# A helical minibinder against an aphid reverse transcriptase

A phenylalanine on one of the target's helices marked this site, offering a broad aromatic face beside a loop rich in histidine and glycine. The target was a reverse transcriptase from the aphid Macrosiphum euphorbiae, possibly a single domain of it, and the binder was a 73-residue minibinder. All structures and binding effects described here were computed by a model, not measured.

Target sequence: MVIAGLVPAHLLAWERSERHRRKSEEDQERLKDVIREEVIHKWQQEWNREPNGQWTRSLIKDLSAWVNRKHGTVDFHTTQMLSGHGCFGKYLWRFKKLDNPRCIDCGEPTDDAEHVMFRCGRWERDRRALEVELEEPIGANNIVEIMLKRNTNWEAVKRFIGRVQFRREEEERVRQKRNH

Starting binder: QSIFDLWKEMNKEFEEFKKEMGDDLDMEVYFFGFVMFMFIMYDGISPESEEEFIKKERKRFKKFIKALKELKQ

Modelled complex:
Amino acid sequence: MVIAGLVPAHLLAWERSERHRRKSEEDQERLKDVIREEVIHKWQQEWNREPNGQWTRSLIKDLSAWVNRKHGTVDFHTTQMLSGHGCFGKYLWRFKKLDNPRCIDCGEPTDDAEHVMFRCGRWERDRRALEVELEEPIGANNIVEIMLKRNTNWEAVKRFIGRVQFRREEEERVRQKRNH
Amino acid sequence: QSIFDLWKEMNKEFEEFKKEMGDDLDMEVYFFGFVMFMFIMYDGISPESEEEFIKKERKRFKKFIKALKELKQ
């Protein structure tokens, strides 16, 4: 049984069903766009009601703006930051790969994506350099808006995330190896 | 096998999809949606369930890729 409401696959099934139901209408290219907009609307309603993934929702509030963007790809490390799942003390602690969720670099009690992107002192110089390149300060409230504004912003943020997470992953791998 | 190993596999298969069916930002949006919902569900599992979760998600991803191919037509 497919559980309704939260998986992109069910929205794809709905889109296919609508295309079939309306296959006799003229102007099939316009119809594709109309149905796509209905899919985005349905997705937005489910997004707003989802109890999990509040971090991601705090960043990507408007799926239409996200979906209709004309630039920017999401890679492995960008996905970690946007999802909040990755090389973070909170995540590693929850899955019993660490004894506690504390940031080893700065002592923050809960090392999560928000901490790494916006508060961790170890990355302050890198974050400041990013803000100079963007010509504005960054926070959870505006980072996606900044990325959507122009491709050069998107790529700058992506480089920051990639540099930070690559280094954190390398150091975590070394620490895990020593503890075995 | 970790969830990130699965994610790397999914990226590889999606890159092959793009070679076969053409580069399309809309398909990247659907792929991102799949990945993000996977991580939302992953947030709710116990560590002991990770292996079974990955097996189920791999099967769901295969069906998802088939659905994308049908939709692009």

That phenylalanine, target F76, lay against F4, W7 and K8 of the binder's first helix. The second helix supplied most of the other contacts, including F32 among target I60, W66, V74 and L82. A loop and the start of the third helix met target R94 and F95. Each variant carried mutations in the binder and was compared with the incumbent, the best design up to that point.

## The ends of the second helix

V29M replaced a second-helix valine that packed against target W43 and V67. The model found the variant about as likely to bind as the starting design, which remained the incumbent. Methionine kept V67 and exchanged W43 for R69, so the longer, flexible side chain apparently traded one contact for another of similar value.

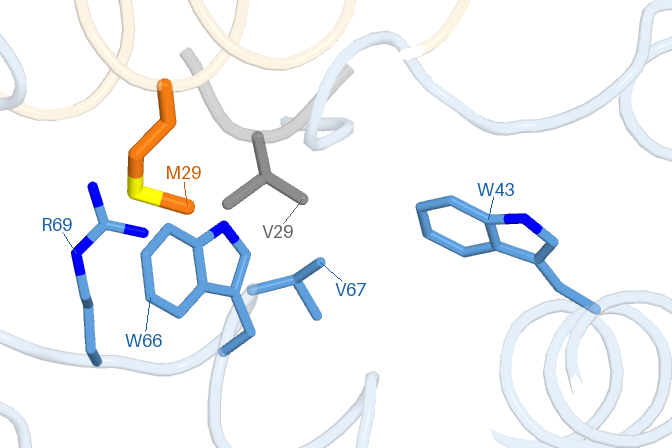
V29M near target W43, W66, V67 and R69, with the old side chain in gray, the new one in orange and target residues in blue. In every panel, a dashed line is a polar contact in that particular model; the discussion ignores those that don't recur across predictions.

E28D+D43Q changed two acidic residues on the same helix. E28 had rested on target T73, while D43 had a salt bridge and a backbone hydrogen bond with target R94. This variant was far less likely to bind, by the model, and was dropped. It could not be placed reliably on the target, leaving no new contacts to interpret. Neutral glutamine cannot form the salt bridge, a plausible cause, although the pair did not separate the mutations.

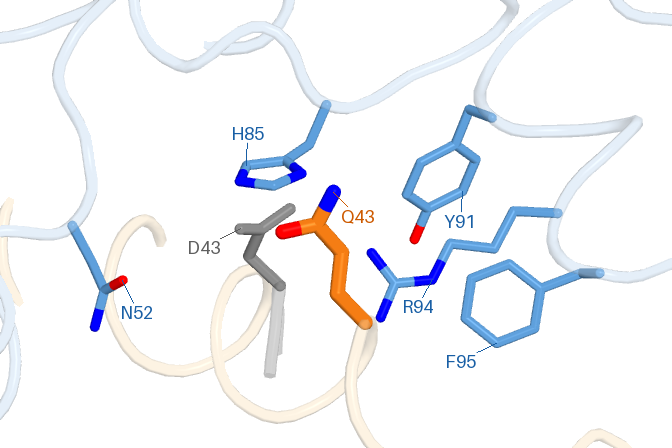
D43Q with target N52, H85, Y91, R94 and F95.

## The F76 face and the H85 loop

W7H altered the first-helix tryptophan lying on target F76 and T79. The model judged it more likely to bind, and it became the incumbent. Histidine retained both contacts, while binder N11 gained F76 and binder V35 gained T79. The smaller ring may have let neighboring residues settle closer to this target helix.

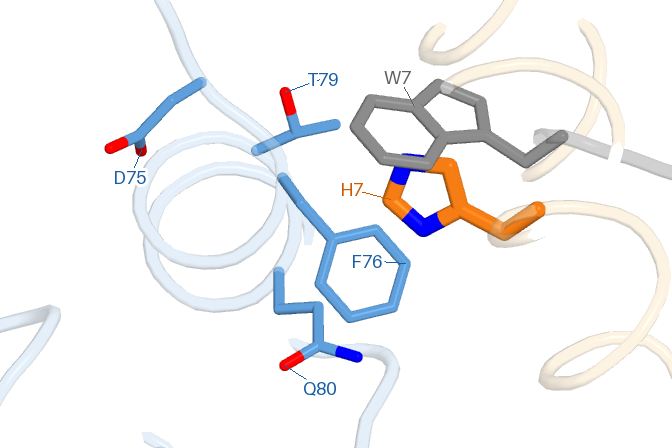
W7H with target D75, F76, T79 and Q80.

F39T+Y42N exchanged two second-helix aromatics for small polar residues. F39 had covered target S83 and H85; Y42 had lain against H85, Y91 and F95, with a backbone hydrogen bond to R94. Binding was less likely in the model, so the incumbent stayed. T39 only grazed the target, and N42 kept H85 and the hydrogen bond but lost Y91 and F95. The binder shifted, moving its H7 from target T79 toward H85 and Y91. Reduced aromatic packing probably contributed, at either position or both.

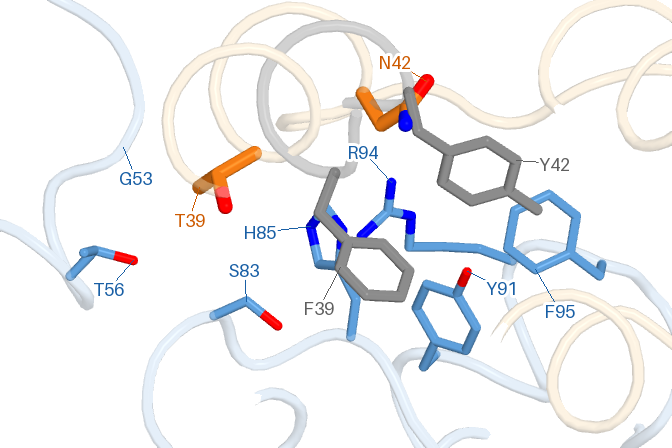
F39T+Y42N with target G53, T56, S83, H85, Y91, R94 and F95.

## Along the second helix and its following loop

V29N+I40Y changed a valine that now only brushed target L6 and R69, and an isoleucine packed against target W47, E50 and N52. By the model, this pair was more likely to bind, and both mutations were carried forward. N29 touched target G5 and hydrogen-bonded to R69, whereas Y40 found no lasting partner. The binder also repositioned, bringing its F37 onto target I3 and its D43 onto target H85. An amide suits an arginine neighbor, but the gain could have come from either mutation or the accompanying shift.

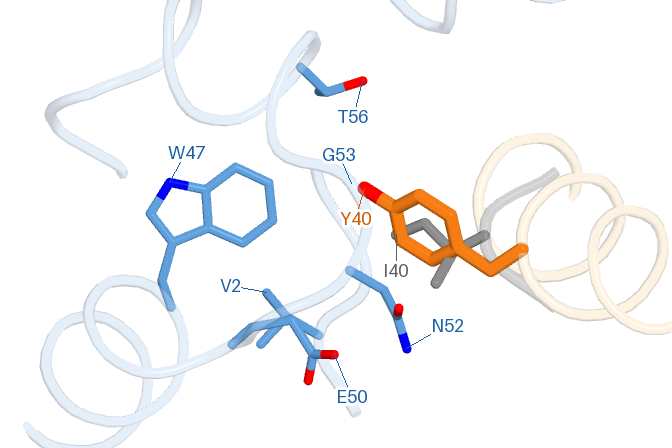
I40Y with target V2, W47, E50, N52, G53 and T56.

F39L swapped the ring resting on target H85 for a branched aliphatic side chain. The model rated the variant less likely to bind, and F39 was retained. Leucine still touched H85, and binder N29 gained a hydrogen bond to the backbone of target V67. A flat ring may fit against histidine better than leucine does, which would also agree with the earlier threonine variant.

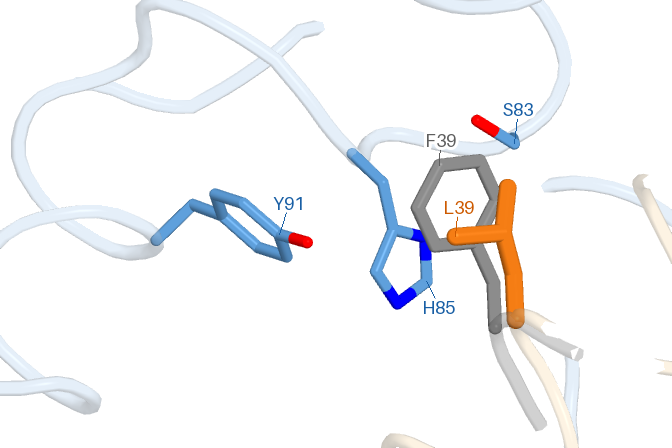
F39L with target S83, H85 and Y91.

I45F lay in the loop after the second helix, where isoleucine had made a backbone hydrogen bond with target R94. This variant was less likely to bind, according to the model, and was set aside. F45 had no persistent target contact. Binder D43 also lost its backbone hydrogen bond with R94, and binder P47 left target F95, though binder Y40 gained a hydrogen bond to target E50. The bulkier ring may have disturbed the loop and its neighbors.

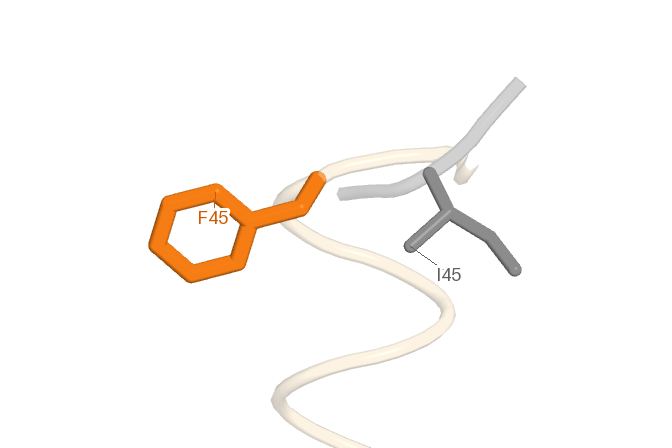
I45F, with the old binder overlaid on the new pose and no target residue near enough to draw.

## The first helix and the W66 patch

H7W+R60K restored tryptophan where histidine touched target F76, T79 and Q80, and changed a third-helix arginine with no regular target contact. The model made binding much less likely, and neither mutation was kept. W7 touched the same residues and K60 remained uninvolved, but the binder shifted and its F37 lost target I3. Together with the isolated W7H result, this suggested a preference for the smaller ring, although the contacts did not explain the size of the drop and R60K could have contributed.

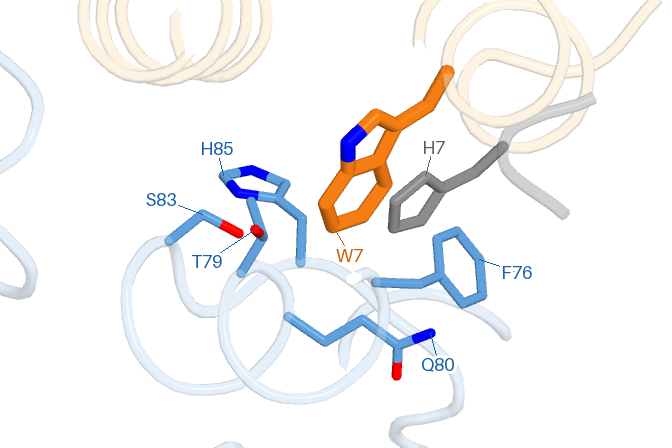
H7W with target F76, T79, Q80, S83 and H85.

F4S+F32Y changed a phenylalanine on each of the first two helices. F4 had packed against target H85, G86 and Y91, and F32 had nestled among target A4, I60, W66, V74, T79 and L82. The result was far less likely to bind in the model, leaving the incumbent in place. S4 merely skimmed Q80, while Y32 kept only V74 and T79. Serine removes a large nonpolar surface, and tyrosine's hydroxyl may be hard to accommodate in a mostly hydrophobic patch; either could account for the loss.

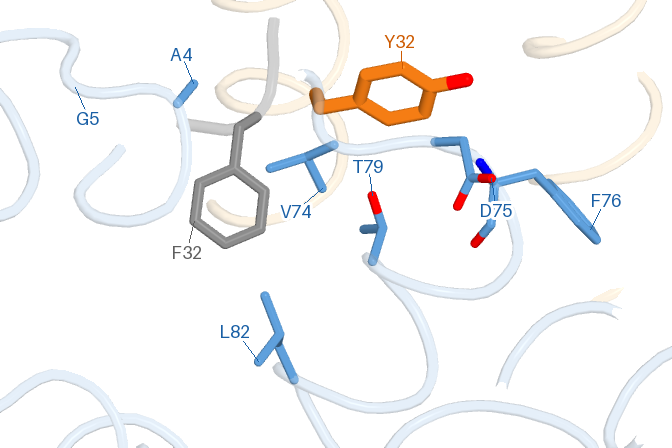
F32Y with target A4, G5, V74, D75, F76, T79 and L82.

## The edge beside T73

D26E+E28D lengthened one acid and shortened another near the start of the second helix. D26 had no consistent target contact in the incumbent, and E28 rested on target T73. The model considered this variant more likely to bind, making it the new incumbent. E26 stayed free and D28 kept T73, which binder L25 now also touched; binder K8 came near the like-charged target R173. These small changes did not clearly explain the gain. The presence of E28D here did make D43Q the stronger suspect in their earlier pairing.

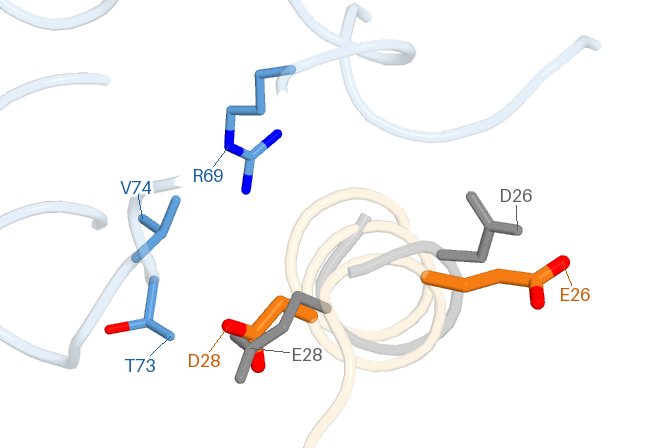
D26E+E28D with target R69, T73 and V74.

## Around G86, T56 and the neighboring rim

F4L+M36L placed leucines where F4 touched target G86 and where M36, midway along the second helix, touched target I3, T56 and S83. By the model, binding became far less likely, and the pair was discarded. L4 contacted G86 and Y91, while L36 kept T56 and S83 but exchanged I3 for W47. The binder shifted, separating its Y30 from target L6 and its Y40 from target M1. Leucine may have lacked the ring's flat surface, methionine's flexible reach, or both.

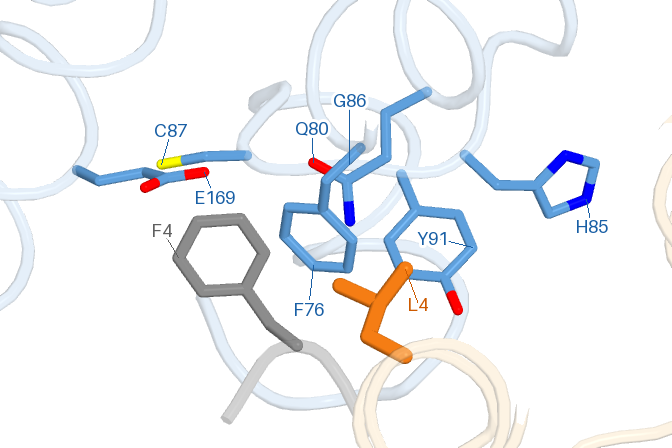
F4L with target F76, Q80, H85, G86, C87, Y91 and E169.

Y40M+P47L changed a tyrosine now touching target M1 and N52, and a third-helix proline resting on target F95. The incumbent held, as the model found this variant less likely to bind. M40 contacted target E50 and N52, and L47 contacted F95 and K96, with further contacts gained nearby. Extra contacts therefore did not account for the outcome. Losing M1, or proline's rigidity at the start of a helix, may have mattered.

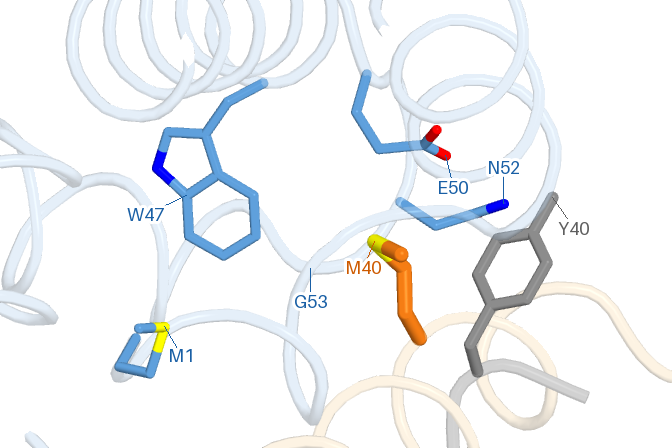
Y40M with target M1, W47, E50, N52 and G53.

S2N+Y30A combined a serine near the binder's N-terminus, which had no stable target contact, with a second-helix tyrosine lying on target L6. The modelled likelihood of binding was essentially unchanged, and the incumbent was retained. N2 remained free and A30 just brushed target G5, suggesting that the tyrosine's contact contributed little.

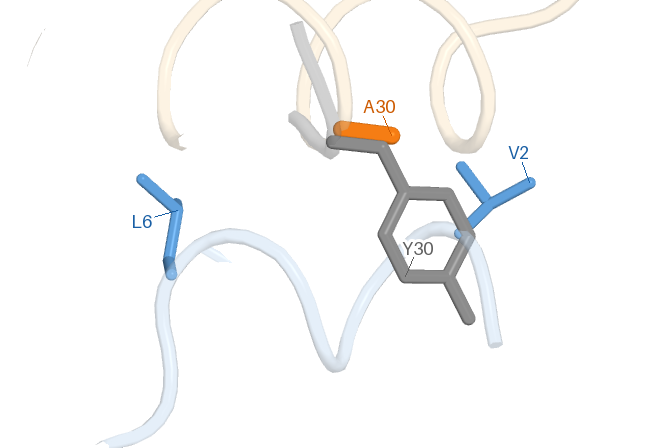
Y30A with target V2 and L6.

F4K+M36I again altered the ring on target G86 and the methionine on target I3, T56 and S83. This combination was less likely to bind, by the model, and was not adopted. K4 still touched G86, and I36 kept T56 and S83 but lost I3. Binder Y40 gained target W47 and G53, while binder Y30 lost L6. As with the leucine pair, the missing ring or a branched side chain at 36 could have been responsible.

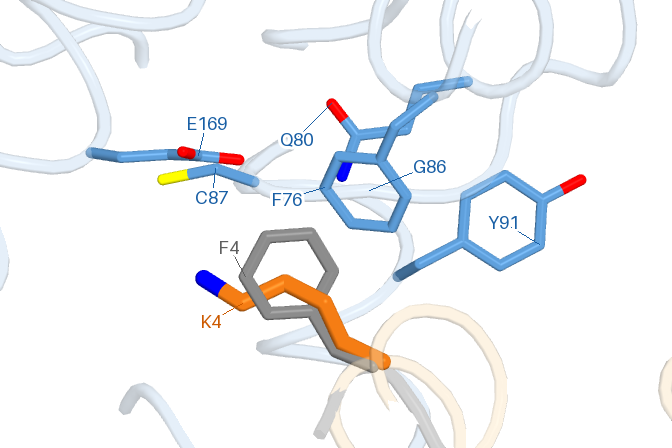
F4K with target F76, Q80, G86, C87, Y91 and E169.

## The charged margin of F76

K8R changed a first-helix lysine that lay on target F76 near the positively charged R173. The model found binding about equally likely, so lysine stayed. Arginine kept F76 and added a salt bridge with target E169, but remained close to R173. Continued repulsion, or the cost of shedding water, may have limited the value of that bridge.

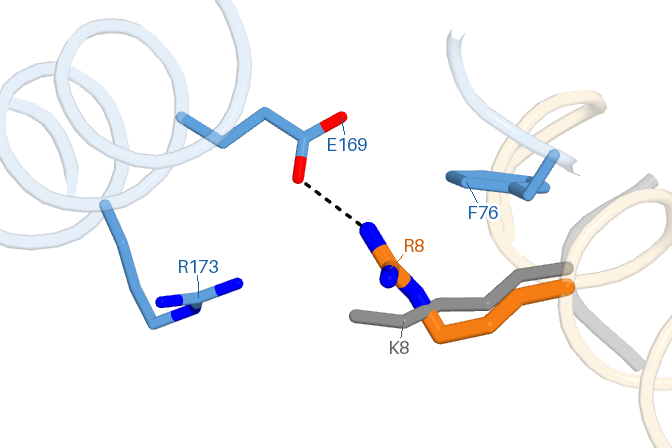
K8R with target F76, E169 and R173.

## What the target favored

The best design carried W7H, D26E, E28D, V29N and I40Y. It had a confidently predicted interface and was far more likely to bind than the starting design, by the model.

Final binder: QSIFDLHKEMNKEFEEFKKEMGDDLEMDNYFFGFVMFMFYMYDGISPESEEEFIKKERKRFKKFIKALKELKQ

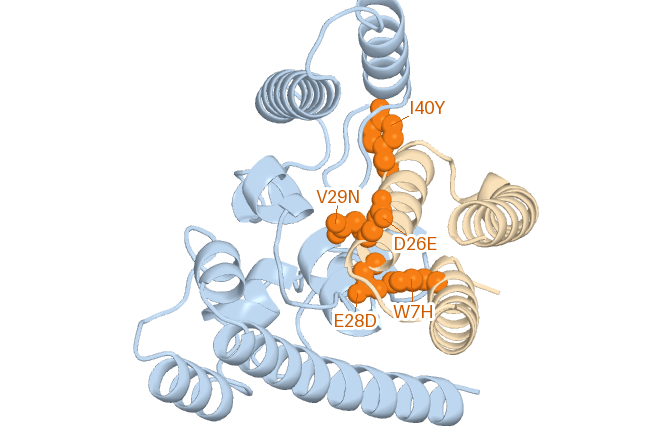
The final complex, with the target in pale blue, the binder in pale orange and side chains changed from the start as orange spheres.

The clearest predicted preferences came from single mutations: histidine over tryptophan at binder position 7 against target F76, phenylalanine over leucine at 39 against target H85, and isoleucine over phenylalanine in the loop at 45.

Paired mutations gave less certain support for the rest of the interface. The predictions favored keeping binder F32 in the hydrophobic patch around target W66, F4 over target G86, flexible M36 by target T56 and S83, aromatic Y42 against target Y91 and F95, and acidic D43 opposite target R94. Polar N29 beside target R69 was favored together with Y40, as was E26 with D28. Binder positions 2 and 30 tolerated the changes tried, as did position 8.

The predictions argued against shrinking the aromatics at 4, 39 and 42, adding a hydroxyl at 32, branching the side chain at 36, neutralizing 43, or adding bulk at 7 and 45. Additional contacts alone did not reliably improve predicted binding.